Tuning a minibinder against 3-oxoacyl-ACP reductase

The target was a 3-oxoacyl-ACP reductase from Pseudomonadota, possibly just one domain of it: MLNNQIALVTGASRGIGAAIAKTLGTQGATVIGTATSANGADAITAALKAANVKGIGLALDVTQPEQVDAVLKQIAELYGDVGILVNNAGITKDSVFRKMTPEQWKAVIDTNLNSLFNVTKQVVDGMADGVVV

The starting binder had 80 residues: QNRRLRAAQILREIDPNGRPRPFAFLMWEKDKKTGEYPVEVRDFGADAQAAGAYARSEVKKYASPRLRKVFDLLLPDRLQ

The site had three parts. The binder's sheet lay against a helical stretch of the target, from W105 to D125. The binder's first strand also formed backbone hydrogen bonds with the target strand at V132. Finally, the binder's second helix, from R66 onward, covered target I20, T23, L24, Q27, I84, V131 and V133.

Every structure and every effect on binding described here was computed, not measured. Each mutant was built on the best design so far, the incumbent, and its swaps were kept only if it outranked that design.

Mutant 1. Introducing P16R was predicted to leave binding about the same. In this binder loop, proline had rested on target W105. Arginine kept that contact, reached target M100, T101 and P102, and hydrogen-bonded to the M100 backbone, while binder M27 lost target K121. A wider footprint brought no net gain.

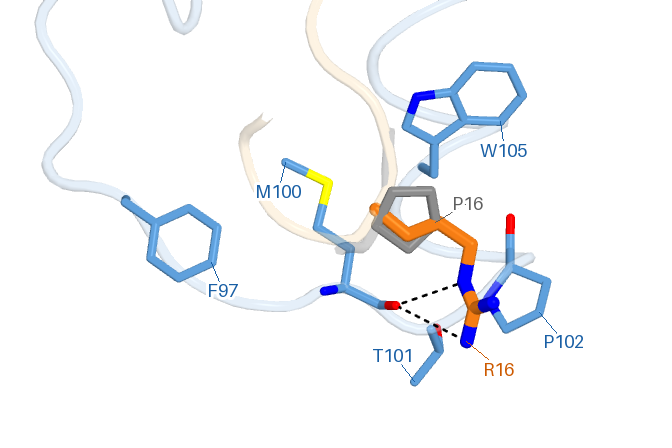
P16R near target M100, T101, P102 and W105, with the old side chain gray, the new one orange and target residues blue. These views use one predicted model apiece and draw its polar contacts as dashes; the text goes by what most predictions agree on, which may be fewer bonds.

Mutant 2. The K69E variant was expected to bind about as well as the incumbent. Lysine, on the binder's second helix, had only grazed target M1, whereas glutamate hydrogen-bonded to its backbone. Binder F25 lost target T120. Such a bond at a chain end may be worth little, since water competes for it.

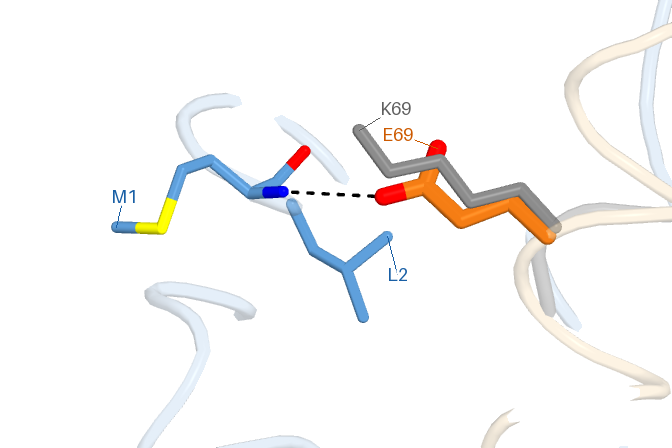
K69E beside target M1 and L2.

Mutant 3. In this binder, R21G reduced predicted binding. Arginine on the second strand had lain against target W105, and the mutant could not be placed reliably on the target. Glycine offers an indole ring no side chain to pack against, and it may also have loosened the strand.

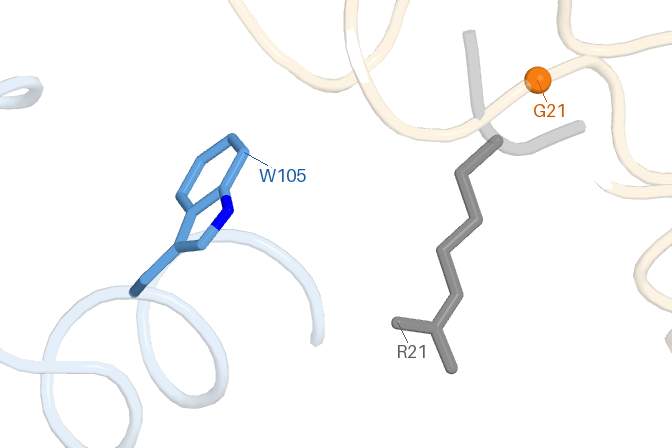
R21G beside target W105.

Mutant 4. For R66E/L67R, predicted affinity stayed roughly flat. On the second helix, glutamate gave up R66's hydrogen bonds to target Q5 and the D129 backbone, and its packing on V131. The new R67 kept leucine's contact with target V131, formed a salt bridge with D129 and bonded to the G130 backbone. One arginine may have compensated for the other.

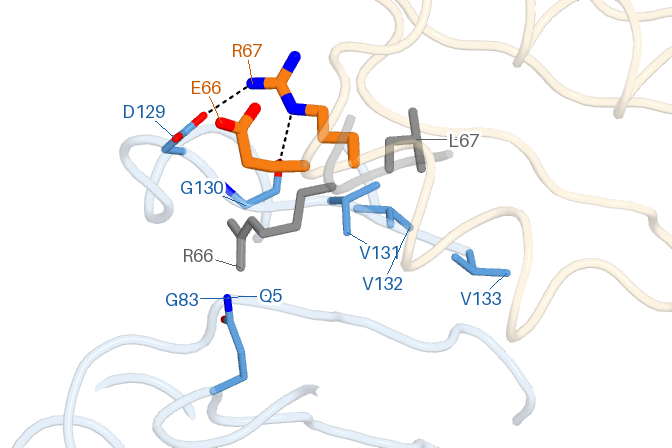
R66E/L67R near target Q5, D129, G130 and V131.

Mutant 5. Introducing Q9Y/E13D/F25Q/V70G was predicted to lower binding sharply, and no dependable complex emerged. Binder Q9 had hydrogen-bonded to target N87 and T120, and binder E13 to N112. Binder F25 had covered target L116, F117 and T120, and binder V70 had met I84, V131 and V133. Removing that much hydrophobic surface was plausibly costly, but no single swap could be blamed.

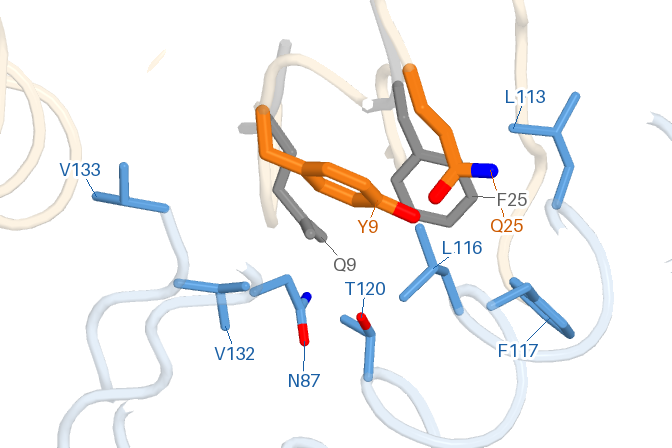
Q9Y and F25Q near target N87, L116, F117 and T120.

Mutant 6. The R78K variant was expected to match the incumbent. Arginine, late in the second helix, had just brushed target I16, and lysine made no lasting contact. The swap kept the charge and had little to lose in this pose.

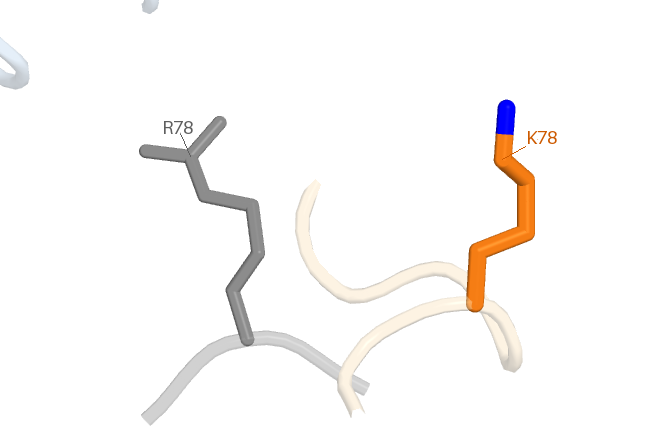
R78K, with the old binder laid onto the new pose and no target residue close enough to draw.

Mutant 7. R6K did not appreciably alter predicted binding. Arginine on the first strand had packed against target V124 and bonded to the M127 backbone, while lysine only skimmed V124, G130 and V132. The salt bridge from binder K30 to target D125 also went, so these contacts seemed dispensable here.

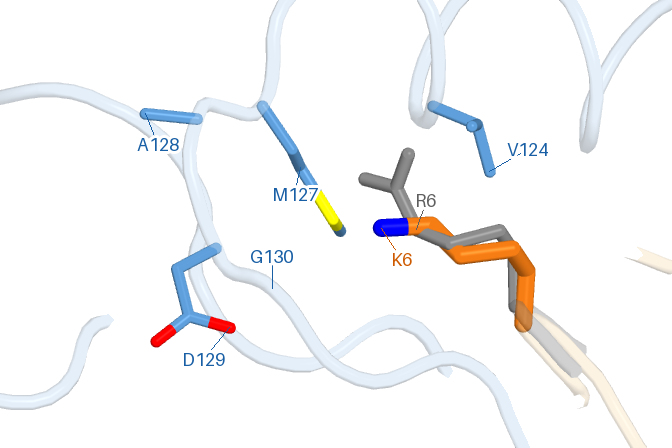
R6K near target V124, M127 and G130.

Mutant 8. With D77L, predicted affinity rose greatly, and this mutant became the incumbent. Aspartate on the second helix had found no stable partner, but leucine packed against target A19 and I20. Covering this nonpolar patch with a hydrocarbon side chain, instead of holding a charge near it, probably explained the gain. Binder R6 and R78 also picked up hydrogen bonds to the target backbone.

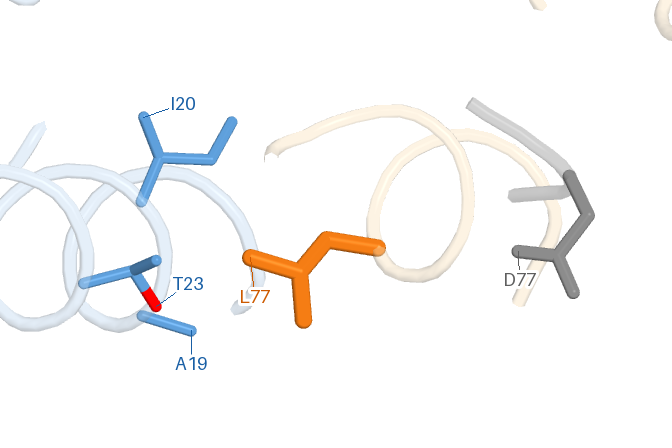
D77L near target A19, I20 and T23, with the old binder laid onto the new pose.

Mutant 9. Introducing A63G/K69E was predicted to raise binding, and both swaps were carried forward. Binder loop position 63 had no consistent contact before or after. At 69, lysine by now bonded to the target M1 backbone and touched L2, and glutamate did likewise. Binder L11 and F25 regained target L113 and T120. K69E had been neutral in an earlier background, and the contacts did not reveal which swap helped.

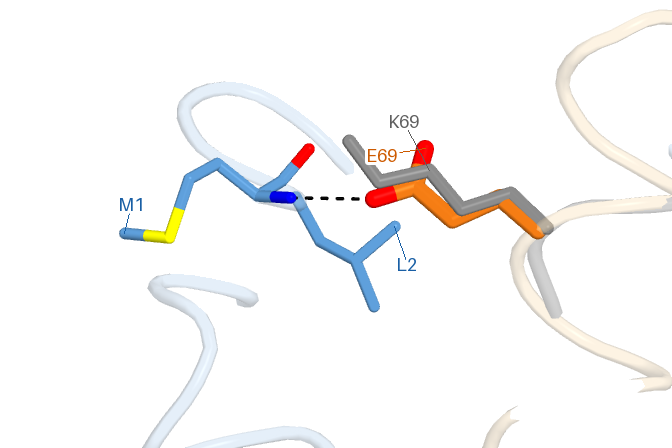
K69E next to target M1 and L2.

Mutant 10. The A8L/L11E/P16A/L77D variant was expected to bind far less tightly than the incumbent. Binder position 8 kept its backbone pairing with target V132, and position 16 still touched W105. On the first strand, E11 lost target L116 and set a charge against L113, while D77 abandoned target A19 and I20. Undoing D77L very likely hurt, and E11 may have added to the damage.

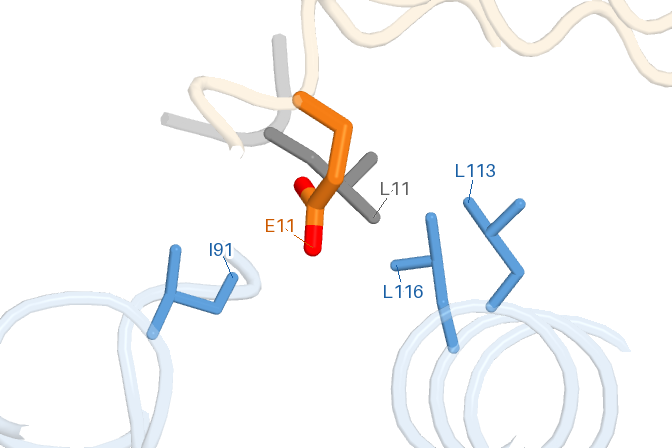
L11E near target L113 and L116.

Mutant 11. L67Y greatly reduced predicted binding. Leucine on the second helix had sat against target V131, and with tyrosine the binder found no convincing placement. Since arginine had been tolerated here alongside R66E, the trouble may have been the broad, rigid ring rather than length or polarity.

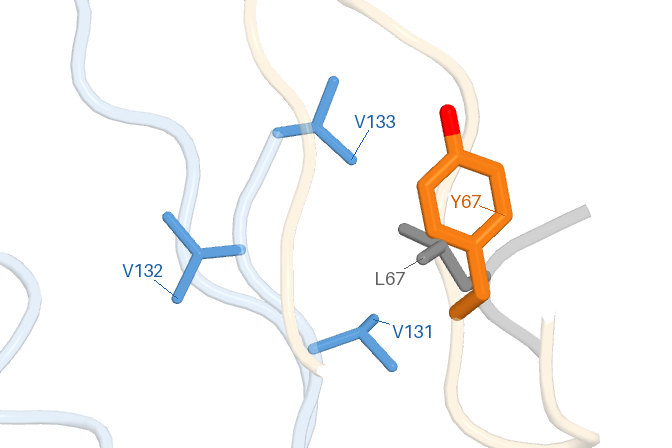
L67Y near target V131, V132 and V133, with the variant laid onto the earlier design's pose.

Mutant 12. For K30V/E69Q, predicted affinity hardly moved. Valine in a binder loop gave up the salt bridge to target D125, while glutamine kept glutamate's bond to the target M1 backbone and its contact with L2. Neither the salt bridge nor a negative charge at 69 appeared essential.

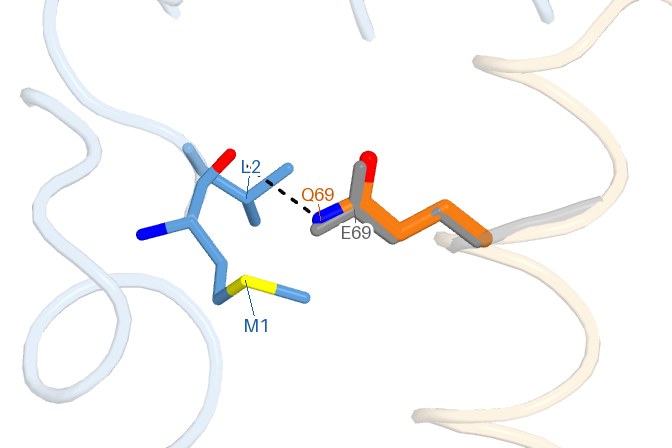
E69Q beside target M1 and L2.

Mutant 13. Introducing F25V/V41A was predicted to lower binding severely, leaving no trustworthy model of the complex. Binder F25, on the second strand, had covered target L116, F117 and T120, and V41, on the third, had touched L113. Shrinking both probably left this largely hydrophobic helix face underfilled, though their shares could not be separated.

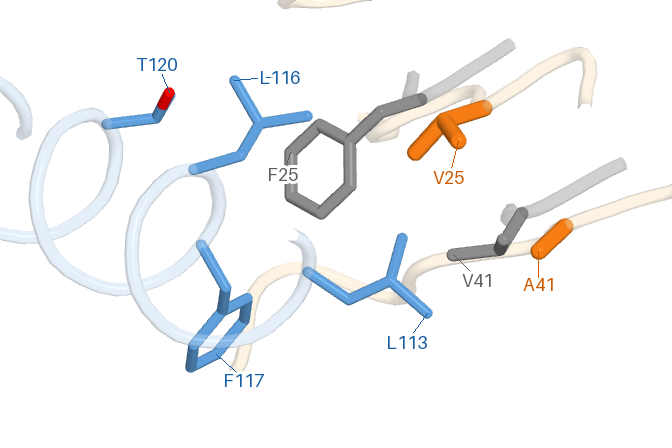
F25V/V41A near target L113, L116, F117 and T120.

Mutant 14. The A7G variant was expected to bind more tightly than the incumbent, and replaced it. Alanine on the first strand had packed against target V132, which glycine scarcely reached. Binder R6 gained a bond to the target A128 backbone. Binder Q9 gained one to the N87 backbone but let go of L116, T120 and V132. Losing the methyl group may have let the strand resettle, although the contacts alone did not explain the gain.

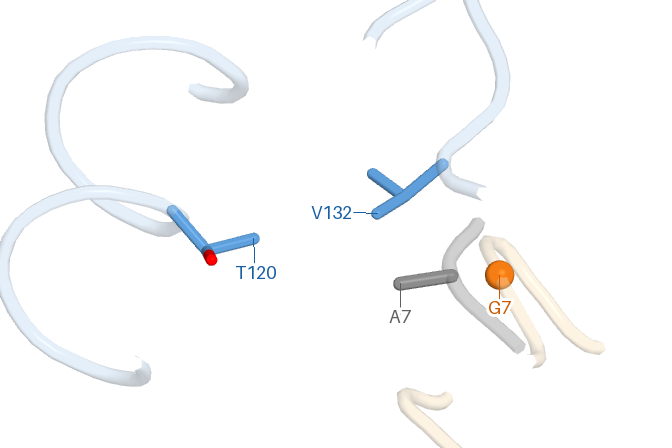
A7G near target T120 and V132.

Mutant 15. In this binder, R6K/L11V/L67Y/R78Q cut predicted binding heavily. K6 lost arginine's bonds to the backbone of target M127, A128 and G130, and V11 traded target L116 for L113. Y67 did find target V131 and V132, but Q78 lost arginine's bonds to the N87 and V133 backbone. L67Y was a suspect, having been damaging alone, but both arginines had also gained partners since they were swapped singly.

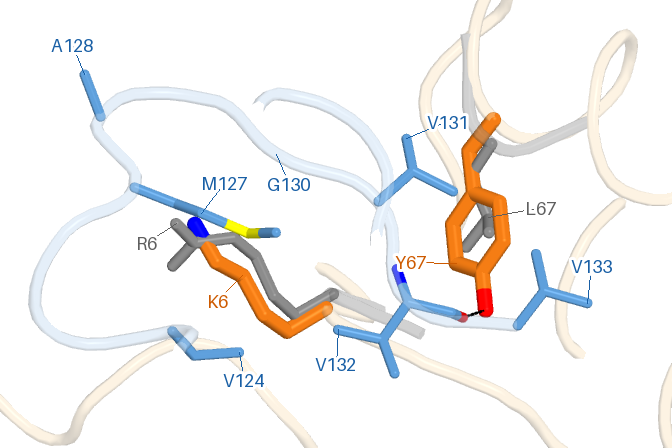
R6K and L67Y near target V124, M127, G130, V131 and V132.

Mutant 16. With E69D/R78M, predicted affinity fell steeply. The shorter aspartate touched target M1 but no longer bonded to its backbone. Methionine touched target V133 but lost arginine's packing on I20 and its bonds to the N87 and V133 backbone, which a thioether cannot replace. Either swap, or both, could have been responsible.

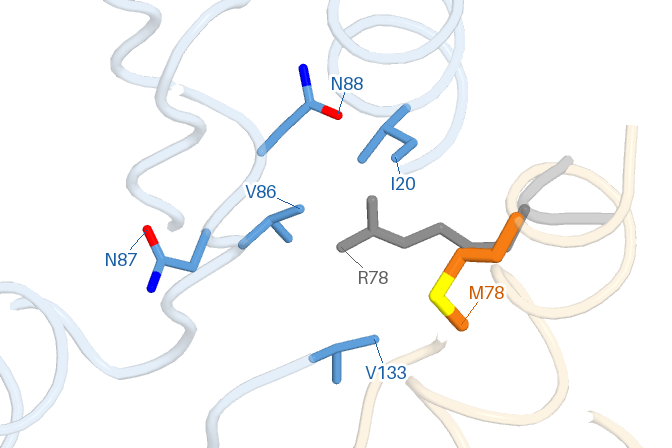
R78M near target I20, N87 and V133.

Mutant 17. Introducing R6T/E13L/G18I/V39A was predicted to weaken binding greatly, and the binder had no reliable position on the target. Binder R6 had bonded along the target's M127 to G130 loop. Binder E13 had touched target I109, G18 had grazed F97, and V39 had met F117. With changes in all three strands, the cause stayed unresolved.

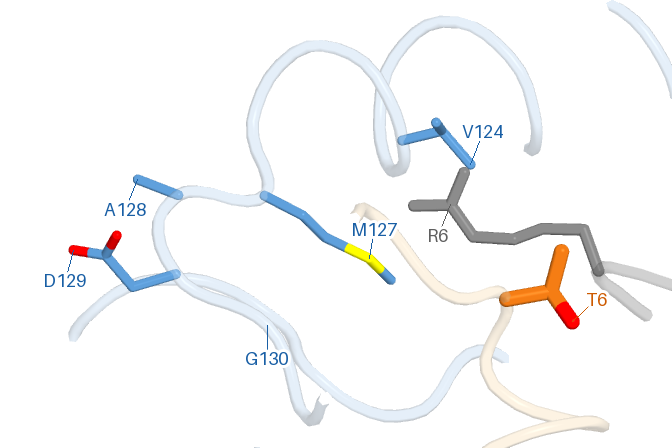
R6T near target V124, M127, A128 and G130.

Mutant 18. The L11M/P16R/V39M/Q49E variant was expected to bind more tightly, and became the incumbent. Binder M11 added target L113 to leucine's contact with L116, and M39 added T120 to valine's contact with F117. R16 bonded to the target M100 backbone and extended to T101 and P102, while E49, on the first helix, stayed out of contact. Long, flexible methionines may have filled the helix face better, particularly as P16R had once been neutral alone, but neither was tested singly.

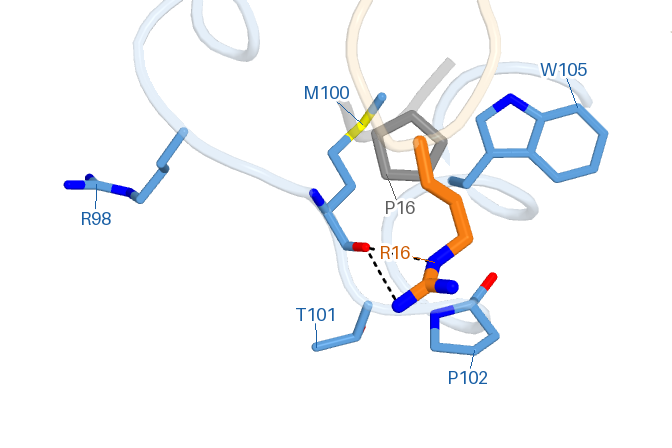
P16R near target M100, T101, P102 and W105.

Mutant 19. E69Y sharply reduced predicted binding. Glutamate had bonded to the target M1 backbone, and the tyrosine mutant gave no credible complex. Lysine, glutamate and glutamine had all been accommodated at this helix position, so a bulky ring may not have fitted where flexible polar chains did.

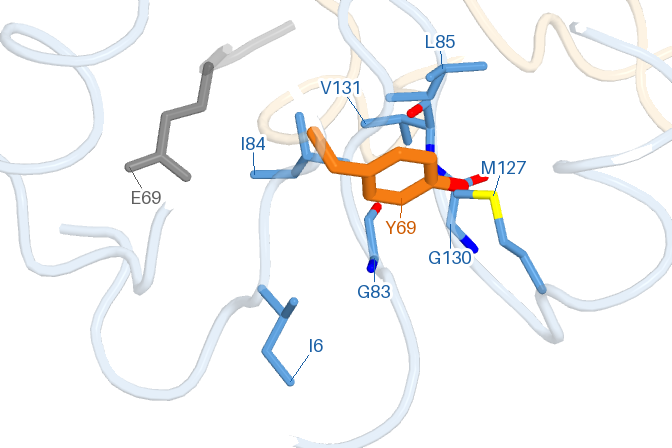
E69Y near target G83, I84, G130 and V131, with the variant laid onto the earlier design's pose.

The best design was mutant 18, which carried A7G/L11M/P16R/V39M/Q49E/A63G/K69E/D77L. It had a confidently modelled interface and far better predicted binding than the start: QNRRLRGAQIMREIDRNGRPRPFAFLMWEKDKKTGEYPMEVRDFGADAEAAGAYARSEVKKYGSPRLREVFDLLLPLRLQ

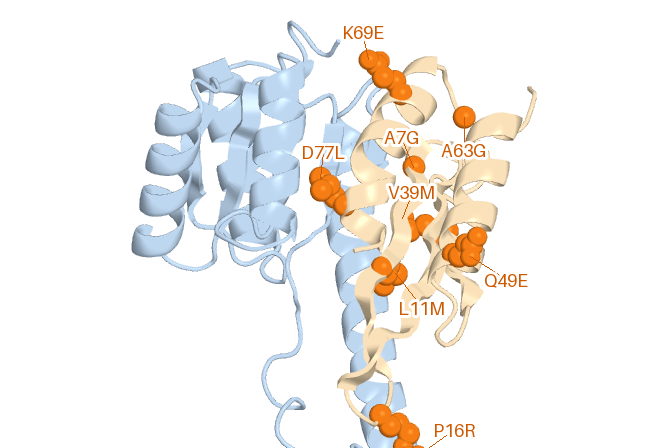
The whole final complex, with the target pale blue, the binder pale orange and side chains that differ from the start as orange spheres.

The predictions favored, above all, hydrophobic cover for the target's nonpolar surfaces. The clearest case was leucine at binder position 77, against target A19 and I20, extending the patch covered by binder V70, L73 and L74. Target L113, L116, F117 and T120 appeared to want substantial nonpolar side chains, supplied by binder M11, F25, M39 and V41, although that evidence came from combined swaps. Target W105 was better served by arginine than by glycine at binder position 21.

Along the target strand, the favored design kept backbone pairing with V132 through binder positions 6 and 8, with glycine between them. It also kept binder Q9 and R78 bonded to target N87, and a flexible polar residue at 69 for the M1 backbone. The salt bridge to target D125 seemed optional. The predictions argued against tyrosine at binder positions 67 and 69, aspartate at 77 and glycine at 21, and against shrinking 25 and 41 together.